A nanobody against an actinomycete nucleotidyltransferase

One arginine, projecting from a helix of the target, met all three binding loops of the starting nanobody. The target was a nucleotidyltransferase from Actinomycetes, and the site also took in a neighbouring helix, a strand bearing an aspartate, and a patch of leucines beside a phenylalanine. All structures and binding outcomes described here were computed rather than measured.

Target sequence: MSTPPPTGLNPDGTIAREGSITHVPPAFAPLIQALRTHLPHTFGPRLHSAYLYGSIPRGTATPTVSDLDALALLRTPPTHEDHAQATTLMTELNAAFPAIDGGDILLEHTDQLLRPLTAQDGGFFVACLCTPLTGPDLATHLPGYRPTTLLARQTNGDLHRVLPRWHHALDRDRTDTDLTGLARRIGRRLVRTGFTLTMPTWGGWTSDLRLATDLFTHYHPEQADLMHLALRTATHPSPDPAPLHHLLNDLAPWLETTYTATHGRKTTP

Starting nanobody: QLQLVESGGGLVQAGGSMRLSCAASRNIVDFDLGWHRQAPGKQRELVAKIVLAYPEYADSVKGRFTISRDNTKNTVYLQMNSLKVEDTAVYYCAARKEGVGFAYWGQGTQVTVSS

The two are predicted to dock like this:
């Protein structure tokens, strides 16, 4: 089977934005309308813009299970009171809308996203992974993002820092809940890093873990079994440490070395 | 919605010890946690962070400060030993959800080290 044609791009070759208000499942529409009303009321003229991310704007959210994932950008640095108001609002939304099982309203200052060093990480997140909810869209002041070595470096080029942390956690985290959480984190990160290793050559973008794995195994068939183990670990995590030992000892070191040689290392945290 | 509240700051003599606490309003298992500080007239700097169970420290505090977390109490700690006047700052607790580049911040707690 030949490599699938690149997808996930706009006609001009920039990465297409994931999610849409039109994809919001009907069960979440009243919540989204309430959020559109309450965010400007809560933050007043300091609110620049607000966004959804995660499963709700992608259309994959499940009522009573999924979280509300929201980001509000303020024109000035968020204060302690701003965070307290976001907490109060989230508490009220949880009480009023049983379709969600928790959530977060993240706050950030617009100027942080416009800084050159953060533009290839936080800016990319806003421009490509967030769905506009209200206010002017900050993405109009951000670059058009393309599936480049720079994007790969700045989004996933820190495996050399992450791998020792995973080894340390596996040695110390003993509860089933801790091991299951670690498995999900490791699996998802290895699949995404494997994808962005190949991303500039493939010439497209995806956040779908199965497609990411299929693309990686096309370019690196020698690692196919371990990357499929990473995918299963990400999508069906368990407290069994044995898969994690295989991933950390065999796949992750190869991936770190290859990624650094191909794309270099991330320059900021 | 995660809320962070620092406590334990105050006045301490150089060479002394102090422990800061940061209480989180919910489960912190999926969060990377850290302490930052900002001295008067300086930029805020990372002091210590703990990713899963793996601690990392700024060079200026390595060997003197210890970060730890207690997920059952939703709390992160900073044990500060052998304190120096230059450790005087407002200390902020921070949390970052994996996969998202933005942090939650506490209000800060003042630490003052007198000679």
């Amino acid at each position: 089977m030949s490599t699938p044609p690149p997808t996930g791009l706009n006609p001009d070759g920039t990465i297409a934005r994931e999610g849409s208000i039109t994809h919001v499942p009907p069960a979440f529409a009243p919540l989204i309308q309430a959020l559109r009303t309450h965010l400007p009321h809560t933050f007043g003229p300091r609110l620049h813009s607000a966004y959804l991310y995660g499963s709700i704007p992608r259309g994959t959210a499940t009522p009573t299970v999924s979280d509300l994932d929201a980001l509000a950008l303020l024109r000035t640095p968020p204060t302690h009171e701003d965070h307290a108001q976001a907490t109060t609002l989230m508490t009220e939304l949880n009480a009023a809308f049983p379709a969600i099982d928790g959530g977060d309203i993240l706050l950030e200052h617009t100027d942080q996203l416009l800084r050159p060093l953060t533009a290839q990480d936080g800016g990319f997140f806003v421009a490509c992974l967030c769905t506009p909810l209200t206010g002017p869209d900050l993405a109009t002041h951000l670059p058009g993002y393309r599936p480049t070595t720079l994007l790969a470096r700045q989004t996933n080029g820190d495996l050399h820092r992450v791998l020792p942390r995973w080894h340390h956690a596996l040695d110390r985290d003993r509860t089933d809940t801790d091991l299951t959480g670690l498995a999900r984190r490791i699996g998802r990160r290895l699949v995404r890093t494997g994808f962005t290793l190949t991303m500039p050559t493939w010439g497209g973008w995806t956040s779908d873990l199965r497609l990411a794995t299929d693309l990686f195994t096309h370019y690196h068939p020698e690692q196919a079994d371990l990357m499929h183990l990473a995918l299963r670990t990400a999508t069906h995590p368990s407290p069994d440490p044995a898969p994690l030992h295989h991933l950390l000892n065999d796949l992750a070191p190869w991936l770190e070395t290859t990624y650094t040689a191909t794309h270099g290392r991330k320059t900021t945290p | 919605q995660l809320q962070l509240v620092e406590s334990g700051g105050g006045l301490v003599q150089a060479g002394g010890s102090m422990r800061l606490s940061c209480a989180a309003s919910r489960n912190i298992v999926d969060f990377d946690l850290g302490w930052h500080r900002q001295a008067p007239g300086k930029q805020r700097e990372l002091v210590a962070k703990i990713v899963l169970a793996y601690p990392e420290y700024a060079d200026s505090v390595k060997g003197r400060f210890t970060i730890s977390r207690d997920n059952t109490k939703n709390t992160v700690y900073l044990q500060m030993n052998s304190l120096k006047v230059e450790d005087t700052a407002v200390y902020y607790c921070a949390a970052r959800k994996e996969g998202v580049g933005f942090a939650y911040w506490g209000q800060g707690t003042q630490v003052t080290v007198s000679s």

Residues are numbered sequentially along each chain, without an antibody numbering scheme. Each variant was made from the best nanobody so far, called the template, and compared with it.

The first variant combined D30E and F31G in CDR1 with A53T in CDR2. The backbones of D30 and A53 had hydrogen-bonded to target R185 and H168 respectively, while F31 only grazed R185. Once these edits were made, the predicted interaction was strengthened, and the variant became the template. T53 hydrogen-bonded to target H168 and rested against R174. E30 kept the backbone bond but lay near the like charge of target D178. Binder K97 gained a salt bridge to target D69, and binder D32 lost one to R185. The threonine hydroxyl may have helped, but no edit could be credited alone.

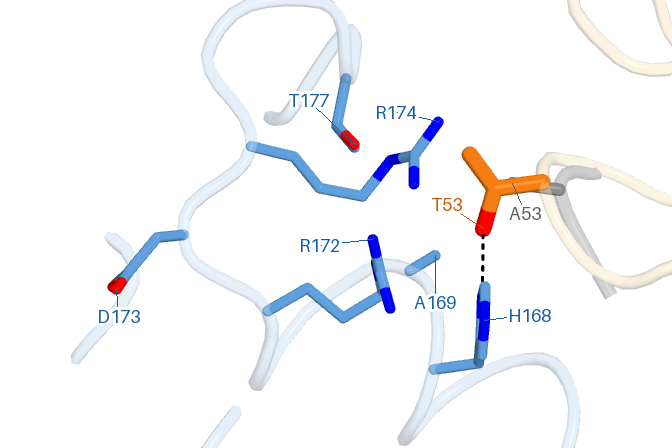
A53T, with the old side chain in gray, the new one in orange, and target residues including H168, A169 and R174 in blue. These views use one predicted model apiece and draw its polar contacts as dashes; the description keeps to bonds found in a majority of the models.

E98W, V100I and A103T were made together in CDR3. E98 had formed a salt bridge with target R185, V100 had lain against target Y53, L106 and F125, and A103 had brushed target H83. The variant showed a large loss of predicted affinity and could not be placed reliably on the target. Trading a charge pair for a bulky indole was one plausible cause among the three changes.

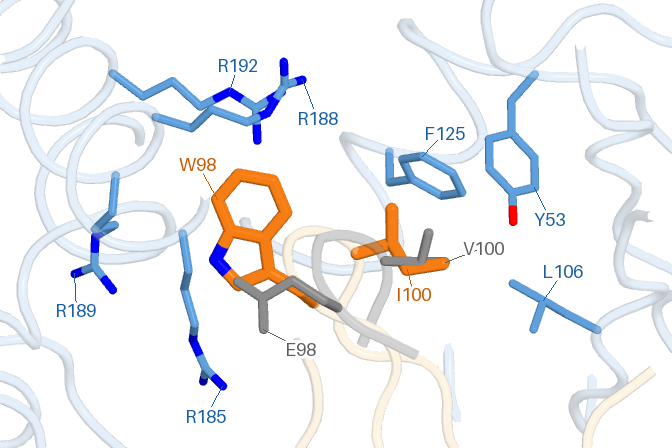
V100I and E98W, with target residues including Y53, L106, F125 and R185.

R26K altered the CDR1 arginine that paired with target D104. The predicted binding outlook was strongly negative. Lysine scarcely reached the aspartate, and binder Y104 also stopped packing against it, although binder K97 picked up target L106. Since the charge was unchanged, the reach and forked hydrogen-bonding geometry of arginine probably mattered.

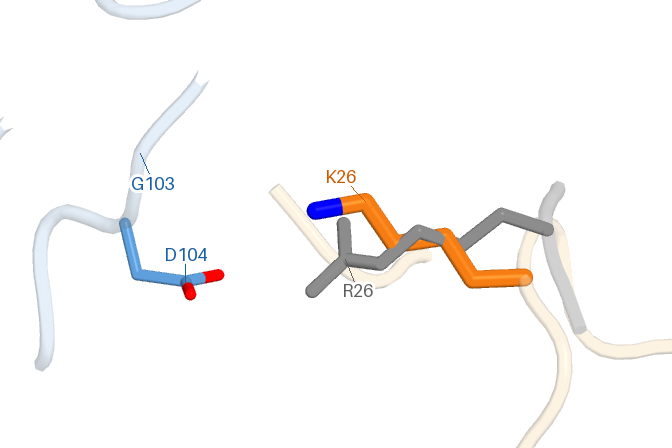
R26K, with target G103 and D104.

G101P replaced a CDR3 glycine that had no lasting contact with the target. This variant was a keeper, predicted to bind better, and became the template. The proline ring settled against target G122 and F125. Binder F102 gained target V126 and released L106, while binder V100 left target F125. Proline probably supplied nonpolar surface while stiffening the loop.

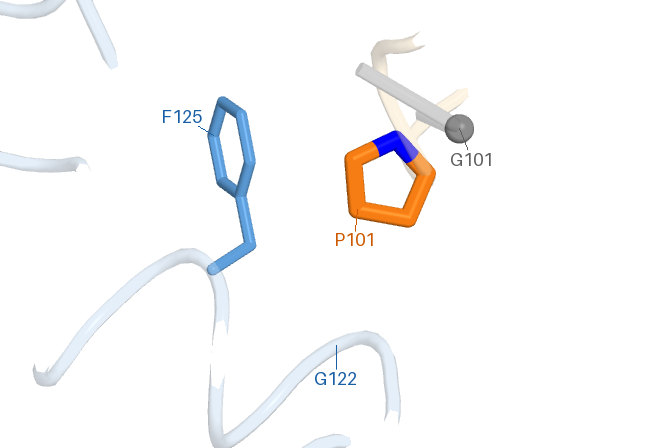
G101P, with target G122 and F125.

G99A added a methyl group to a nearby glycine that only skimmed target F125. Introducing it brought no appreciable shift in predicted binding, and the template was retained. Alanine made equally little contact, and binder F102 lost target V126. The methyl apparently fitted without finding anything useful to cover.

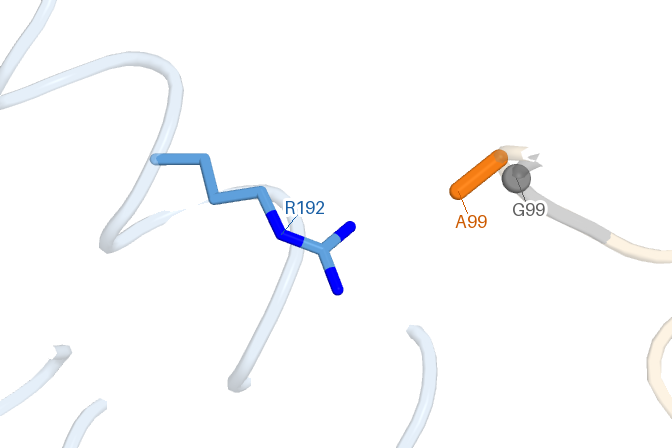
G99A, with target R192.

V51Q changed a CDR2 valine that leaned on target R165. With this edit made, the modelled interaction was undermined. Glutamine kept the packing and added a hydrogen bond to R165, and binder V100 regained target F125, so the contacts did not explain the decline. The cost of ordering and desolvating a flexible amide may have outweighed the new bond.

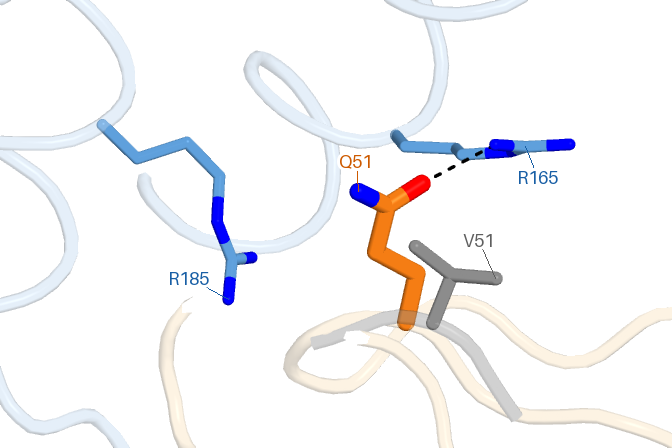
V51Q, with target R165 and R185.

Y54S removed the CDR2 ring that lay across target P164, R165 and H168. The result was a large loss of predicted affinity. Serine held no stable contact, and the nanobody shifted, making new contacts but losing others, including the salt bridge from binder R26 to target D104. The broad face of tyrosine seemed to help set the position of the whole binder.

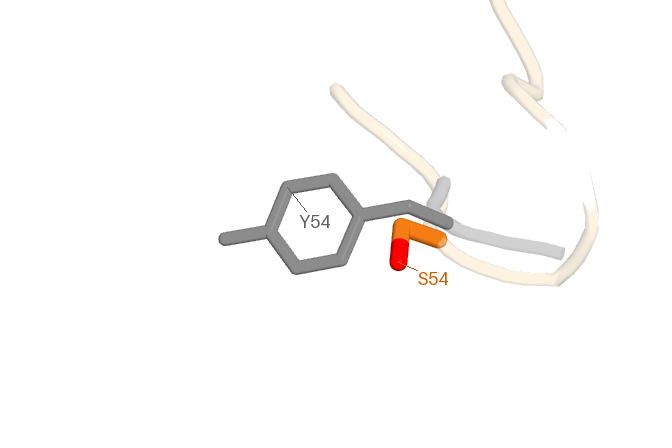
Y54S, with the old binder laid onto the new pose and no target residue near enough to draw.

Another variant joined Y54N to E56W and A103L. Y54 had covered the same helical patch, E56 had formed a salt bridge with target R165, and A103 had grazed target L106 and L107. The computed outlook for binding was strongly negative. Neither N54 nor W56 found a steady partner, L103 only brushed target H83, and the binder moved so that its E30 met target V162 and W166. Removing both the ring and the charge pair probably unseated CDR2, although the edits were not separated.

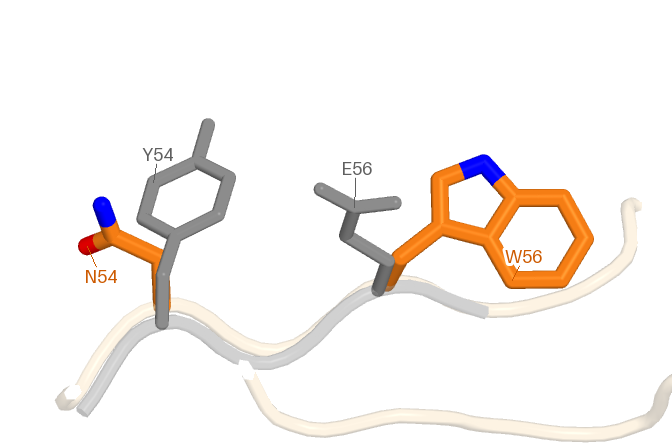
Y54N and E56W, with the old binder laid onto the new pose and no target residue near enough to draw.

L52Q came with K97L and A103V. L52 had nestled among target A169, L182 and R185, whereas K97 had only slight contact with target D69, and A103 with target L106 and L107. The variant was one to drop, predicted to bind far worse. In a shifted pose, Q52 bonded to the backbone of target H160 and lay against R161, L97 had no regular partner, and V103 skimmed target H83. Placing an amide in a largely nonpolar niche was a likely, though unproven, cause.

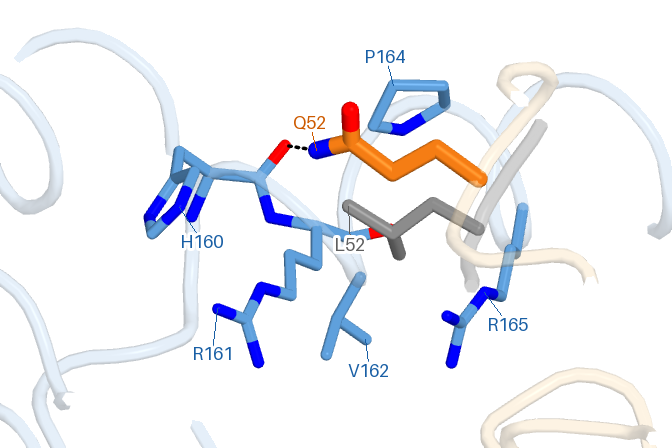
L52Q, with the old binder laid onto the new pose and target residues including H160, R161 and R165.

V29Y enlarged a CDR1 residue that had no consistent target contact. Introducing it left predicted binding about the same, and the template stood. Tyrosine reached target D178, while binder T53 and F102 added contacts with target A169 and G122 respectively. Extra contact at this edge of the site seemed to be worth little.

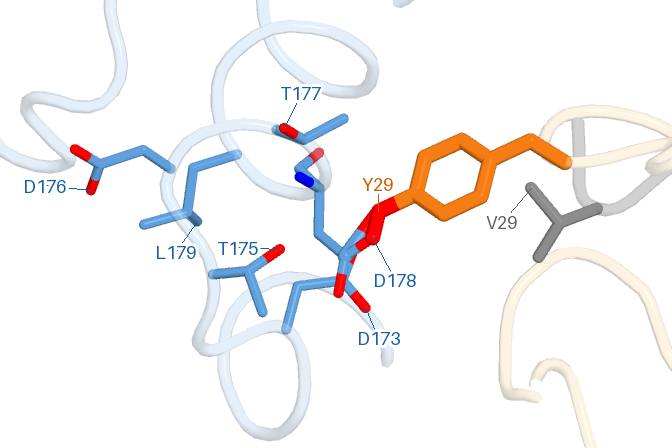
V29Y, with target residues including D176, T177 and D178.

F102D replaced the CDR3 phenylalanine that sat among target L71, E108, L113, F125 and V126. Once it was made, the predicted interaction was severely undermined, and no dependable bound arrangement emerged. Aspartate would leave this hydrophobic pocket unfilled and bring a negative charge close to target E108, which probably accounted for the loss.

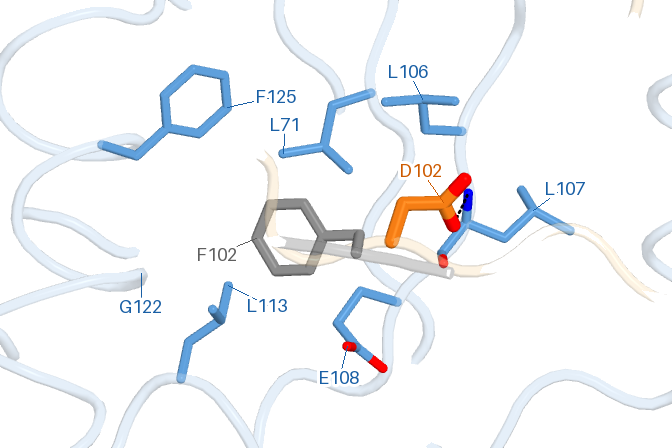
F102D, with target residues including L71, E108, L113 and F125.

E30W, P101L and Y104H were then combined. The E30 backbone had bonded to target R185, P101 had rested on target G122 and F125, and binder Y104 had hydrogen-bonded to target D104 while covering it and L106. Predicted affinity was roughly at parity, and the edits were not carried forward. W30 spread over target D178, G181, L182 and R185, L101 met target D121, and H104 kept the tyrosine's contacts. However, binder L52 lost target L182 and R185, and binder F102 lost target V126, so gains and losses may have cancelled.

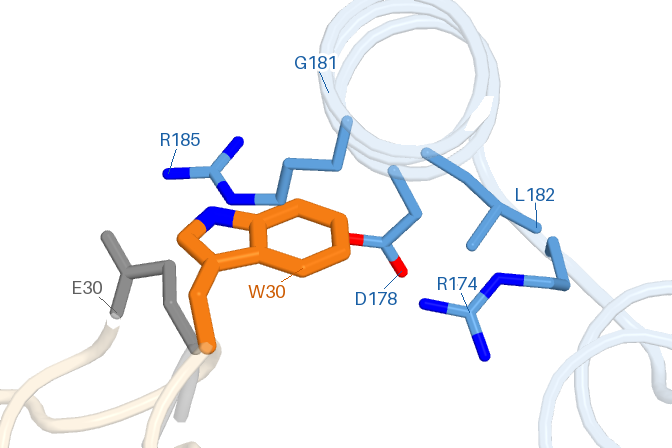
E30W, with target residues including D178, G181, L182 and R185.

Y54A was accompanied by E98D and Y104F. The old residues had respectively covered target P164, R165 and H168, paired with target R185, and hydrogen-bonded to target D104. The predicted binding outlook was negative. A54 still touched R165 and H168 but missed P164, D98 kept the salt bridge, and F104 kept its packing without the hydrogen bond. The missing ring or the missing hydroxyl could each have contributed. Alanine at binder position 54 nevertheless stayed on the helix, as serine and asparagine had not.

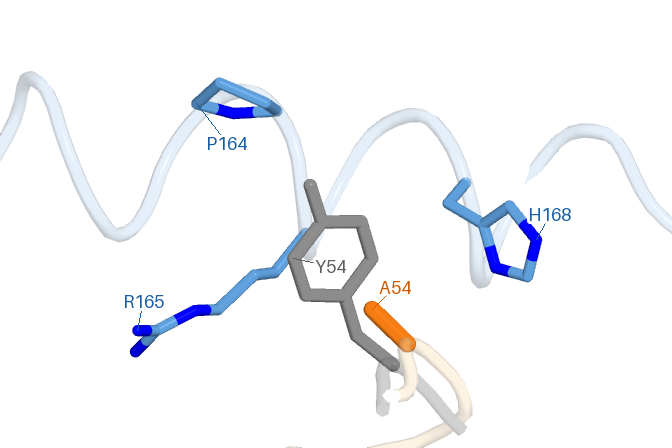
Y54A, with target P164, R165 and H168.

G31F restored the starting phenylalanine where glycine had been grazing target R185. The variant was a keeper, expected to bind better, and became the template. F31 itself made no sustained target contact. Binder T53 gained packing against target A169 and binder P101 against target D121, while binder E30 lost its backbone bond to R185. The benefit was presumably indirect, perhaps through support of the CDR1 fold, and suggested that the first variant had improved despite F31G.

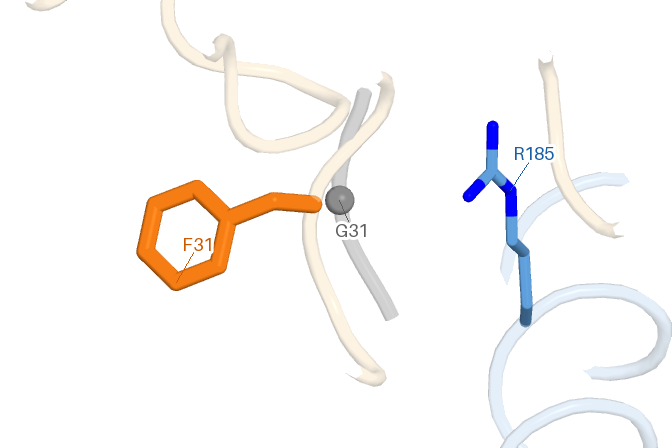
G31F, with target R185.

V29D, V51Y and T53Q were made together. V29 had brushed target T177 and D178, and V51 had leaned on target R165. T53 had hydrogen-bonded to target H168 and the A169 backbone while packing against A169 and R172. Introducing the edits brought a steep decline in predicted binding. D29 made a backbone bond to target R185 but sat near the like charge of D178. Y51 kept target R165 and bonded to W166, Q53 hardly reached target H168, and binder Y54 lost target P164. Loss of the threonine's bonds, charge repulsion and crowding were all possible causes.

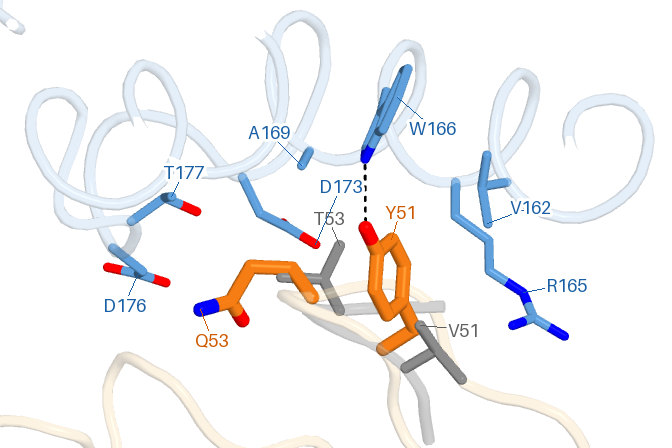
T53Q and V51Y, with target residues including R165, W166 and A169.

D32W replaced a CDR1 aspartate that formed a salt bridge with target R185. With the edit made, the modelled interaction was preserved at about the level of the template, which was retained. Tryptophan made only glancing contact with target R165 and R185. The bridge thus appeared dispensable, possibly because binder E98 also paired with R185.

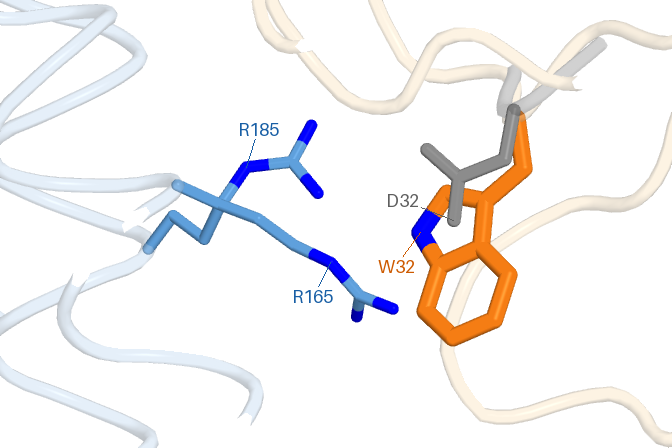
D32W, with target R165 and R185.

The best design overall was the template produced by G31F. It differed from the start by D30E, A53T and G101P, and was predicted to bind far better, with a confidently modelled interface in which its E30 formed a salt bridge with target R184.

Final nanobody: QLQLVESGGGLVQAGGSMRLSCAASRNIVEFDLGWHRQAPGKQRELVAKIVLTYPEYADSVKGRFTISRDNTKNTVYLQMNSLKVEDTAVYYCAARKEGVPFAYWGQGTQVTVSS

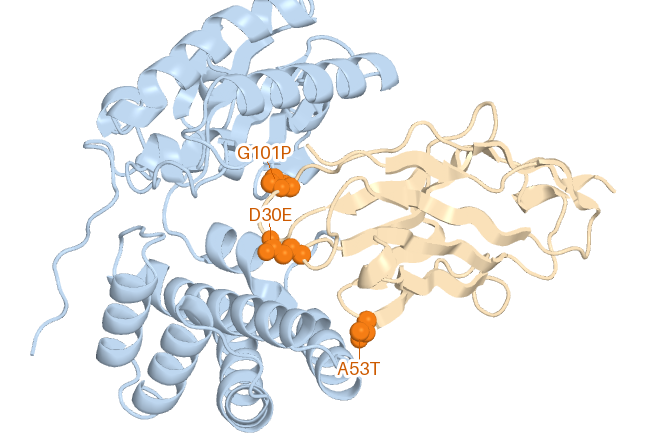
The whole final complex, with the target in pale blue, the binder in pale orange, and the side chains that differ from the start as orange spheres.

For this target, the predictions favored a binder with an aromatic F102 in the hydrophobic pocket, a proline at 101 against target F125, and an arginine at 26 reaching target D104. That aspartate was also held by the binder's Y104 and N-terminal backbone. Along the target helices, they favored a CDR2 with a compact valine at 51, a nonpolar leucine at 52, a short hydrogen-bonding threonine at 53 and a tyrosine ring at 54. Acidic residues at binder positions 56 and 98 complemented target R165 and R185, although the evidence for 52, 53, 56 and 98 came only from combined edits. Binder position 31 did better with phenylalanine than glycine, while 29, 32 and 99 each accepted a larger residue without gain. The changes to avoid were an acid at 102, small polar residues at 54, longer side chains at 51, and even the conservative substitution of lysine at 26.